# A nanobody against a Prolixibacteraceae thiol-disulfide oxidoreductase

Target, a thiol-disulfide oxidoreductase from Prolixibacteraceae: MSGEQSFILFDGYCNLCNGVVDFLLKHARKNQFGFIPLQSEPARELIQKYKLPENPDSVILIAGERVFIESDAALEIVRSMQFPWKIILIFIVIPRPLRNKFYRFIASNRYRWWGRRRDCRVL

Starting nanobody, numbered sequentially along the chain: QVQLAESGGGLVQPGGSLRLSCSASGGIDNFIVIGWYRQAPGKQRELVASIFGKKPPTTNYADSVKGRFTISRDNVEKRVYLEMNNLKPEDTAVYYCNAYEQLSEYWGQGTQVTVSS

A model of the two together, with the target as the first chain:
Amino acid sequence: MSGEQSFILFDGYCNLCNGVVDFLLKHARKNQFGFIPLQSEPARELIQKYKLPENPDSVILIAGERVFIESDAALEIVRSMQFPWKIILIFIVIPRPLRNKFYRFIASNRYRWWGRRRDCRVL
Amino acid sequence: QVQLAESGGGLVQPGGSLRLSCSASGGIDNFIVIGWYRQAPGKQRELVASIFGKKPPTTNYADSVKGRFTISRDNVEKRVYLEMNNLKPEDTAVYYCNAYEQLSEYWGQGTQVTVSS
């Protein structure tokens, strides 16, 4: 996975998601990721270009020509990070259906557990 | 405080060409995506073209301008260009440069493009 800039599309209203964005801005390499709220026009352009679902409800990582969603996106983001965060890659041994079931469980409760912003981040 | 400046607009005959330029007070290196929008009188502002990343860039175009307009990024001169070829009267509008830096959005003041015989 190259150091060319990857794009992370994230829920701008989700407090958990914004917390993860803040963490990645602090700990990832400079300019490694471009963070784009899913609710923004640039995100709509990318969604249309890569023929993604119009109303995505998960994080999306776009790395060159490759697109990752749900737990695959989370693991691919971690793959590009340095130790000790890279240790999280051990979860790749868990079959994708099970990883995504856990991902979706957390995602479906993210507002209940961490709350919601009134205004979209950046918008 | 980033400020965007557009240049290169003007009056041109149908079939003609113009090149718009966009620059930023702090340079363009930190921008995630830079785009051109246009607003014709009485219409809503619409996307014309956008460019994501640096090398290799990912580009996107409105259907109405595909094949006629080309967006490019010059990392040496720190500018983004919109090459507009085969211009038509319906391309007449104020063209705006728009940029996203990490979690911040900026707009230029616009440059007028008029296509008229």
């Amino acid at each position: 996975m190259s150091g060319e800039q990857s794009f992370i599309l994230f829920d701008g209203y989700c407090n958990l998601c914004n917390g993860v964005v803040d963490f990645l801005l602090k700990h990832a390499r400079k300019n490694q990721f471009g963070f784009i709220p899913l609710q923004s026009e640039p995100a709509r352009e990318l969604i249309q270009k890569y023929k993604l679902p119009e109303n995505p409800d998960s994080v999306i990582l776009i790395a060159g020509e490759r697109v990752f969603i749900e737990s695959d996106a989370a693991l691919e983001i971690v793959r590009s990070m340095q130790f000790p965060w890279k240790i999280i890659l051990i979860f790749i041994v868990i079959p994708r259906p099970l990883r995504n079931k856990f991902y979706r469980f957390i995602a479906s409760n993210r507002y209940r557990w961490w709350g919601r912003r009134r205004d979209c981040r950046v918008l | 405080q980033v400020q965007l400046a557009e240049s290169g607009g003007g009056l041109v005959q149908p079939g003609g060409s113009l090149r718009l330029s966009c620059s930023a007070s702090g340079g363009i290196d930190n921008f995630i995506v830079i785009g051109w929008y246009r607003q014709a009188p009485g219409k809503q502002r619409e996307l014309v073209a956008s460019i994501f990343g640096k090398k290799p860039p990912t580009t996107n175009y409105a259907d109405s301008v595909k094949g006629r307009f080309t967006i490019s990024r010059d990392n040496v001169e720190k500018r983004v260009y919109l090459e507009m070829n085969n211009l038509k009267p319906e391309d007449t509008a104020v063209y705006y440069c728009n940029a996203y830096e990490q979690l911040s959005e900026y707009w230029g003041q616009g440059t007028q493009v008029t296509v008229s015989s």

All structures and binding outcomes here are computed, and none has been tested by experiment.

## CDR2 and CDR3

The first mutant has arginine in place of the binder's Gly53, and the modelled interaction is essentially unchanged. Glycine only grazes target Gln5 and Phe7, whereas arginine hydrogen-bonds to Gln5. Binder Lys54 also gains contacts, but binder Phe52 loses target Ile36. The starting design remains the parent sequence.

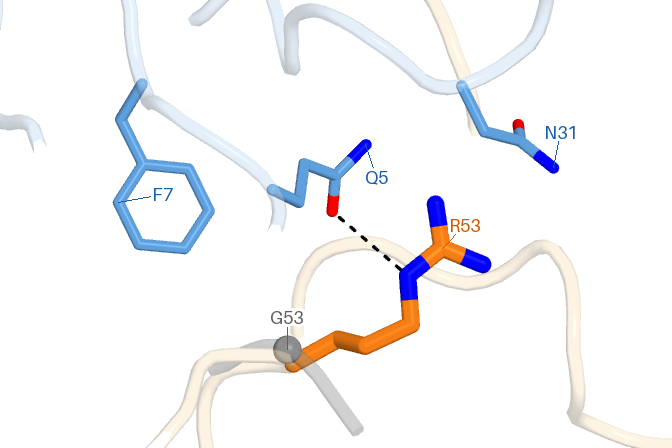
Arginine in place of Gly53 near target Gln5, Phe7 and Asn31, with the old side chain gray, the new one orange and target residues blue. Each close-up shows one of several predicted models, with close polar atoms joined by dashes; the text follows the consensus of the predictions, so the two can differ.

Tryptophan in place of Tyr100, threonine in place of Leu103 and glutamine in place of Glu105 are together computed to be strongly unfavorable. No reliable binding mode emerges. In the parent, Tyr100 rests on target Pro42 and Val122, and Leu103 on target Phe10, Arg121 and Val122. Threonine may be too small and polar for that patch, though no single mutation can be blamed.

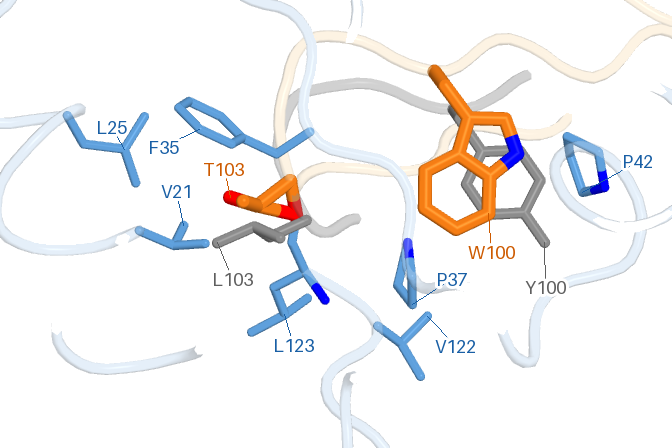
Threonine at 103 and tryptophan at 100, with target Leu25, Phe35, Pro42 and Val122.

With isoleucine in place of both Phe52 and Gln102, the modelled interaction gets much weaker, and the binder's placement is uncertain. The original Phe52 ring spans target Phe7, Ile36, Pro42, Glu45 and Leu46, while Gln102 hydrogen-bonds to the backbone of target Phe33 and Phe35. Isoleucine offers neither a broad ring nor a polar tip.

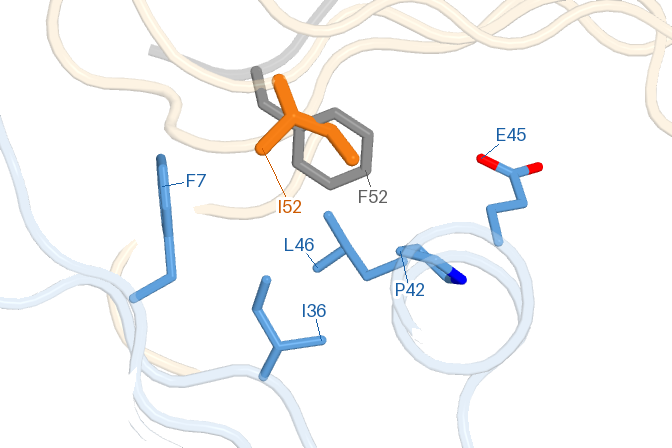
Isoleucine in place of Phe52, among target Phe7, Ile36, Pro42, Glu45 and Leu46.

## The periphery

Arginine in place of Lys55 is computed to be unfavorable, with no dependable model of the complex. This CDR2 lysine merely brushes target Glu4 and the charge is conserved, so the contacts offer no explanation.

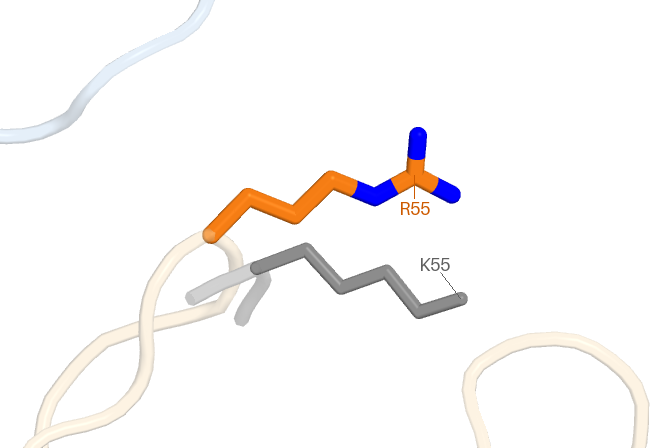
Arginine in place of Lys55, with no target residue close enough to draw.

The modelled interaction also gets weaker with arginine in place of Asn30, in CDR1. The asparagine hardly reaches target Asn31, and why the mutant lacks a convincing binding mode is unclear.

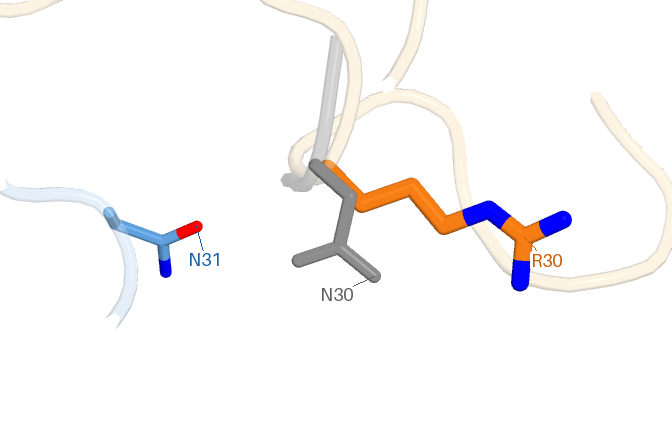
Arginine in place of Asn30, beside target Asn31.

## Around the target helix at Pro42 and Glu45

Valine in place of Thr58, together with tryptophan in place of Tyr100, is computed to be favorable. Valine lies against target Lys49, as threonine did. Tryptophan keeps target Pro42 and Val122 and extends to Pro37, Ser40 and Leu123, while binder Leu103 picks up target Leu25. The larger ring plausibly covers more nonpolar surface, although its share of the gain is not isolated. This mutant becomes the parent sequence.

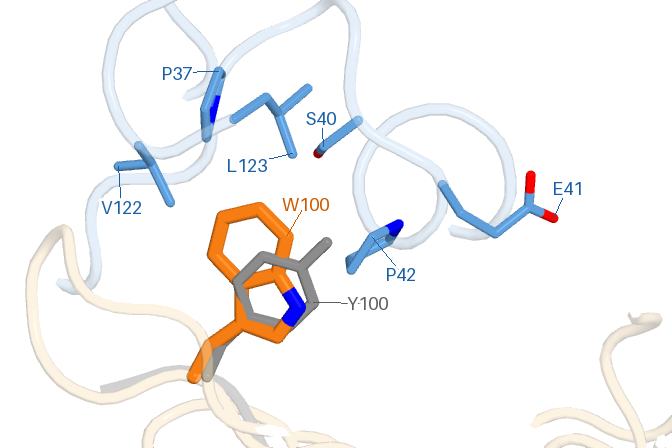
Tryptophan in place of Tyr100, with target Pro37, Ser40, Pro42, Val122 and Leu123.

Next come lysine in place of Val33 and methionine in place of Phe52, and the modelled interaction gets weaker. Lysine keeps target Pro42 and adds a salt bridge to target Glu45, but binder Asn60 loses its hydrogen bond to that glutamate. Methionine misses target Ile36, and binder Trp100 lets go of target Pro37 and Leu123. The new ion pair apparently cannot repay these losses.

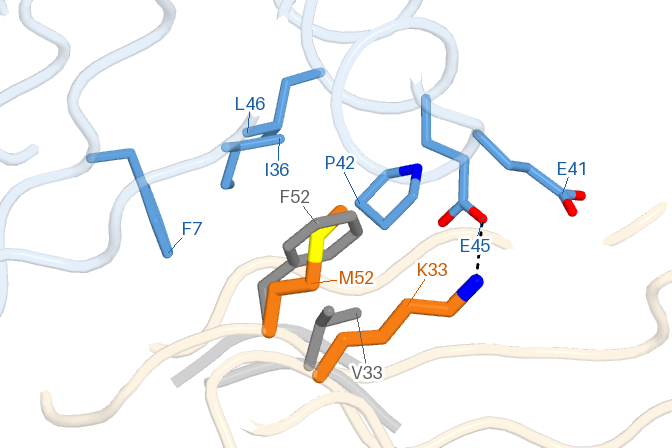
Methionine at 52 and lysine at 33, with target Phe7, Ile36, Pro42 and Glu45.

Aspartate in place of Ser50 is computed to be unfavorable. The serine hydroxyl hydrogen-bonds to target Glu45, whereas aspartate puts a second negative charge beside it. Repulsion probably explains why binder Phe52 and Asn60 also lose Glu45, and binder Tyr37 loses target Glu41.

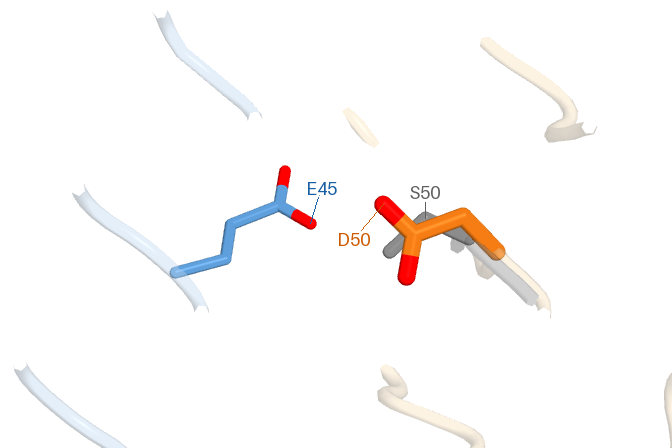
Aspartate in place of Ser50, next to target Glu45.

## The target strand at Phe33 to Ile36 and its flanks

Three mutations, tryptophan in place of Ile32, tyrosine in place of Phe52 and tryptophan in place of Leu103, make the modelled interaction much weaker. The complex cannot be placed with confidence. Ile32 had rested on target Gly34 and Ile36, and Leu103 among target Phe10, Val21, Leu25, Arg121 and Val122. All three side chains grow, so crowding is a possible cause.

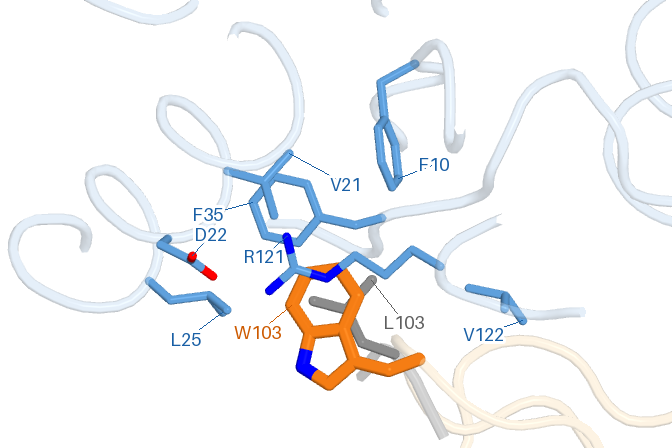
Tryptophan in place of Leu103, among target Phe10, Val21, Leu25, Arg121 and Val122.

Pairing valine in place of Ile32 with tyrosine in place of Leu103 is computed to be strongly unfavorable, again without a trustworthy structure. Valine offers less surface to the target strand, and a rigid aromatic ring may fit poorly where leucine sat.

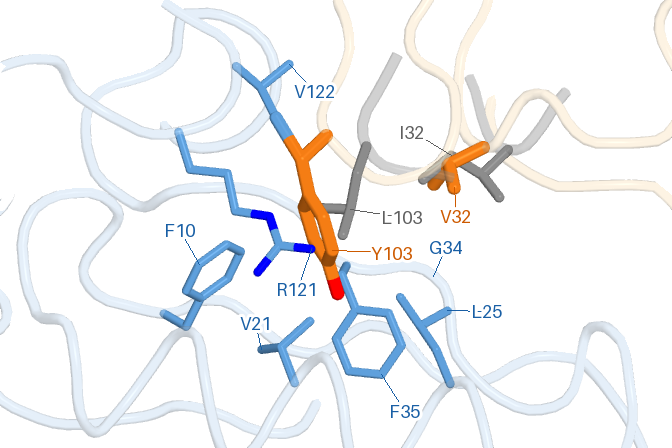
Tyrosine at 103 and valine at 32, with target Phe10, Leu25, Gly34 and Phe35.

The modelled interaction gets far weaker with histidine in place of Phe52 and serine in place of Thr59, and no clear binding mode remains. Thr59 bonds to target Lys49 through its backbone, which serine could also do. Suspicion therefore falls on the smaller, more polar ring at 52, facing a largely hydrophobic patch.

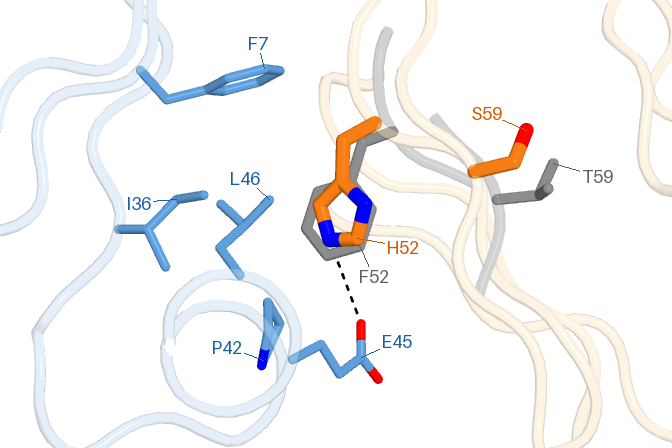
Histidine at 52 and serine at 59, with target Phe7, Ile36, Pro42 and Leu46.

Tyrosine in place of Ile32, combined with isoleucine in place of Phe52, is computed to be unfavorable. Tyrosine adds contacts with target Gln5 and Phe7 and a hydrogen bond to the backbone of target Phe35, but binder Gln102 loses its own bond there. Isoleucine falls short of target Ile36 and Glu45, and binder Tyr37 and Asn60 lose their partners. Gains at one position can coincide with losses across the interface.

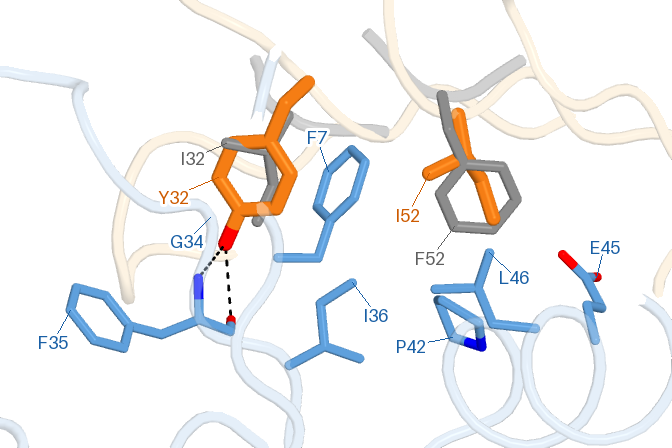
Tyrosine at 32 and isoleucine at 52, with target Phe7, Phe35, Ile36 and Glu45.

Proline in place of Ile32, on its own, makes the modelled interaction much weaker and leaves the complex ill defined. Proline has less reach toward target Ile36 and restricts the backbone, which may distort CDR1.

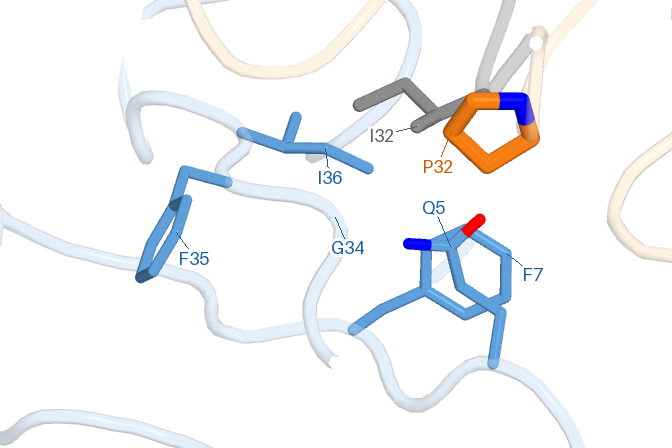
Proline in place of Ile32, near target Phe7, Gly34 and Ile36.

A mutant with arginine in place of Asn30 and isoleucine in place of Leu103 is computed to be strongly unfavorable. It has no reliable structure from which to read contacts. Arg30 was already unfavorable alone, so this says little about isoleucine.

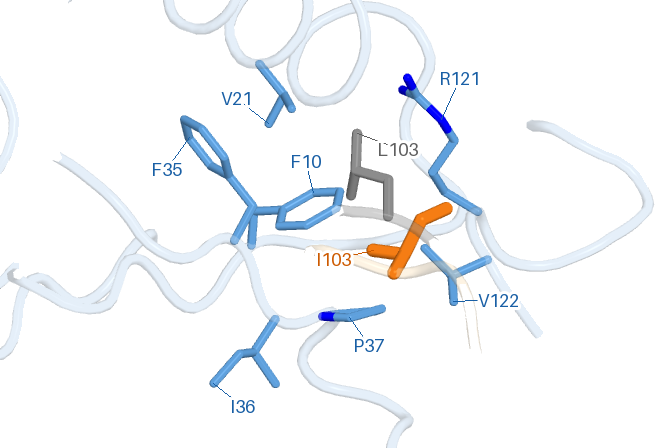
Isoleucine in place of Leu103, overlaid on the parent's pose, with target Phe10, Phe35, Arg121 and Val122.

With lysine in place of Asn30 and tyrosine in place of Gln102, the modelled interaction again gets much weaker and the orientation is unresolved. Tyrosine is unlikely to reproduce the glutamine amide's bonds to the target backbone, but another long, positive side chain at 30 may also contribute.

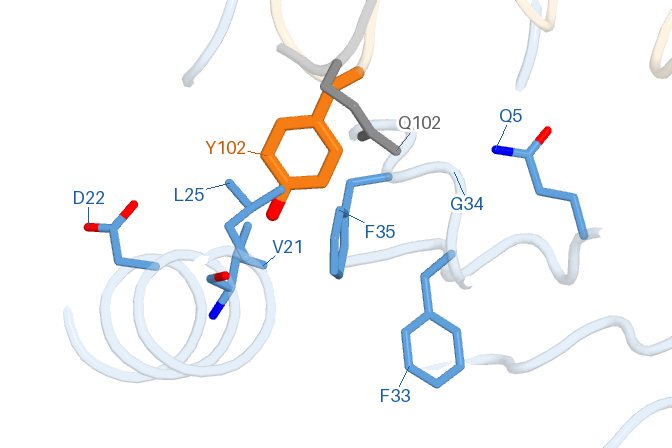
Tyrosine in place of Gln102, overlaid on the parent's pose, with target Leu25, Phe33 and Phe35.

## The surfaces around target Phe7 and Phe10

Leucine in place of Lys54 is computed to be favorable. Lysine has no consistent partner in the parent, while leucine settles against target Phe7 and Ile62, probably extending the hydrophobic interface. Binder Ile32 regains Phe7 and binder Lys55 forms a salt bridge with target Glu4, although binder Leu103 loses target Leu25. This mutant is the new parent sequence.

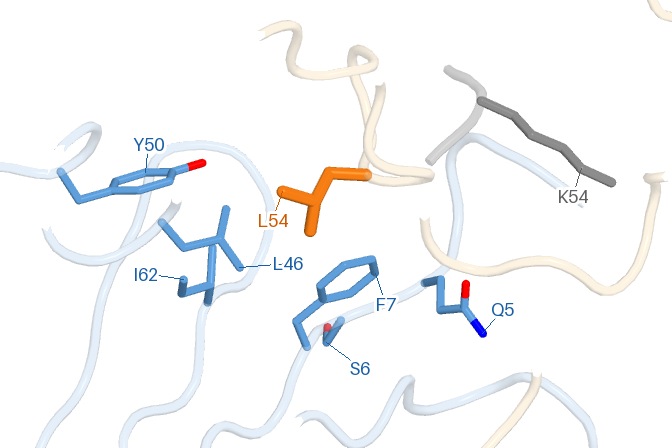
Leucine in place of Lys54, with the parent overlaid on the mutant's pose, near target Phe7 and Ile62.

Proline in place of Ile32 and threonine in place of Leu103 leave the modelled interaction far weaker. Proline loses target Ile36, and threonine loses target Val122 despite a new hydrogen bond to target Arg121. The binder's Lys55 salt bridge and its Gln102 bond to target Phe33 also disappear. Both positions seem to need more hydrophobic reach.

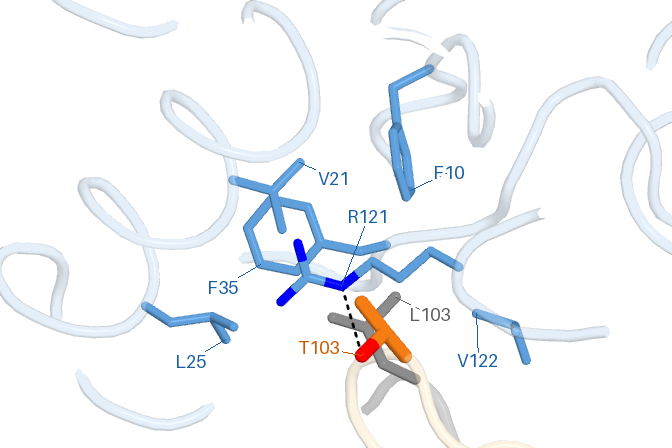
Threonine in place of Leu103, with target Phe10, Phe35, Arg121 and Val122.

When arginine in place of Gly53, isoleucine in place of Leu103 and glutamine in place of Glu105 come together, the modelled interaction gets stronger. Arginine again hydrogen-bonds to target Gln5. Isoleucine keeps leucine's partners and adds target Leu25, and glutamine rests on target Val122, which glutamate only skimmed. Binder Trp100 reaches target Ile36, and binder Gln102 pairs backbone to backbone with target Phe35. Binder Val33 trades target Pro42 for Phe7, and the Lys55 salt bridge is lost. Arg53 alone was neutral in the starting design, and the credit here cannot be divided. All three mutations enter the parent sequence.

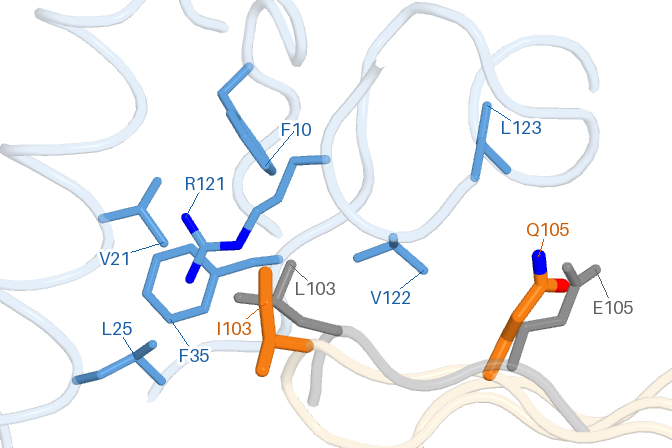
Isoleucine at 103 and glutamine at 105, with target Phe10, Leu25, Phe35 and Val122.

Threonine in place of Ile103 is computed to be unfavorable. Isoleucine contacts target Phe10, Leu25, Phe35, Arg121 and Val122, but threonine only grazes Leu25 and Val122. Binder Trp100 loses target Ile36, and binder Gln102 loses its packing and backbone pairing with Phe35. Both residues are β-branched, so size and hydrophobicity likely make the difference, perhaps by steadying CDR3.

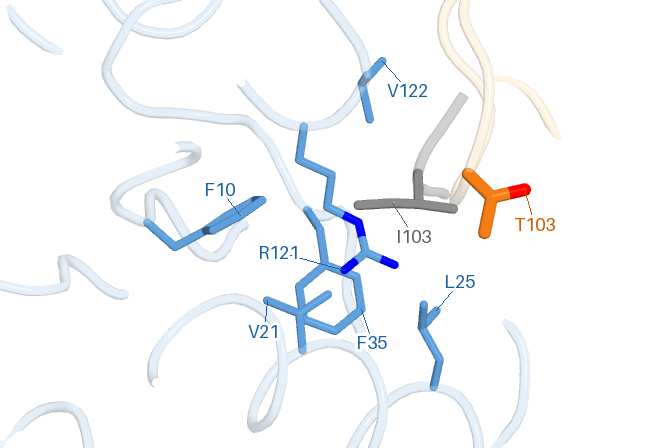
Threonine in place of Ile103, with target Phe10, Leu25, Phe35, Arg121 and Val122.

## The whole interface

The best design carries Arg53, Leu54, Val58, Trp100, Ile103 and Gln105. Its modelled interaction is much stronger than that of the starting nanobody, though the interface is predicted with only moderate confidence.

Final sequence: QVQLAESGGGLVQPGGSLRLSCSASGGIDNFIVIGWYRQAPGKQRELVASIFRLKPPVTNYADSVKGRFTISRDNVEKRVYLEMNNLKPEDTAVYYCNAWEQISQYWGQGTQVTVSS

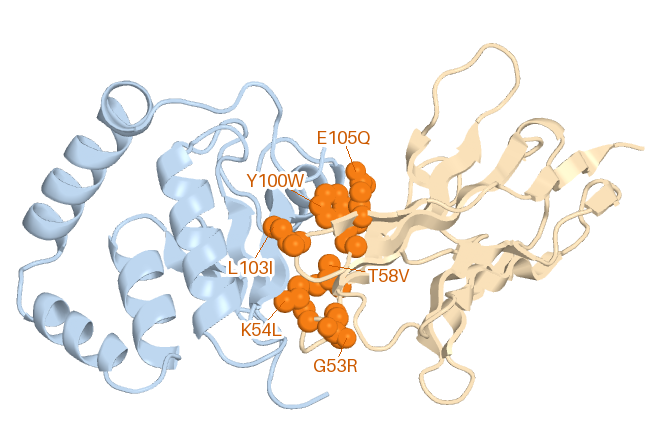
The final complex, with the target pale blue, the binder pale orange and side chains that differ from the start as orange spheres.

The predictions favor hydrophobic side chains of the right size on either side of the target's Phe33 to Ile36 strand. On one side, binder Ile32, Phe52 and Leu54 gather around target Phe7. On the other, a medium aliphatic residue at binder position 103 sits among target Phe10, Leu25, Phe35 and Val122. Binder Trp100 bridges target Pro42 and Val122.

The favored polar contacts are binder Gln102 to the strand's backbone, and neutral donors, binder Ser50 and Asn60, to target Glu45. Every mutant that replaces Phe52 or Gln102 is computed to be unfavorable, though neither is changed alone.

The predictions argue against a negative charge at binder position 50, proline at 32, threonine at 103 and, less certainly, aromatic rings at 103. Arginine at 30 or 55 is also disfavored, for reasons the contacts do not reveal. An added salt bridge or hydrogen bond is not expected to help when it comes at the cost of established packing.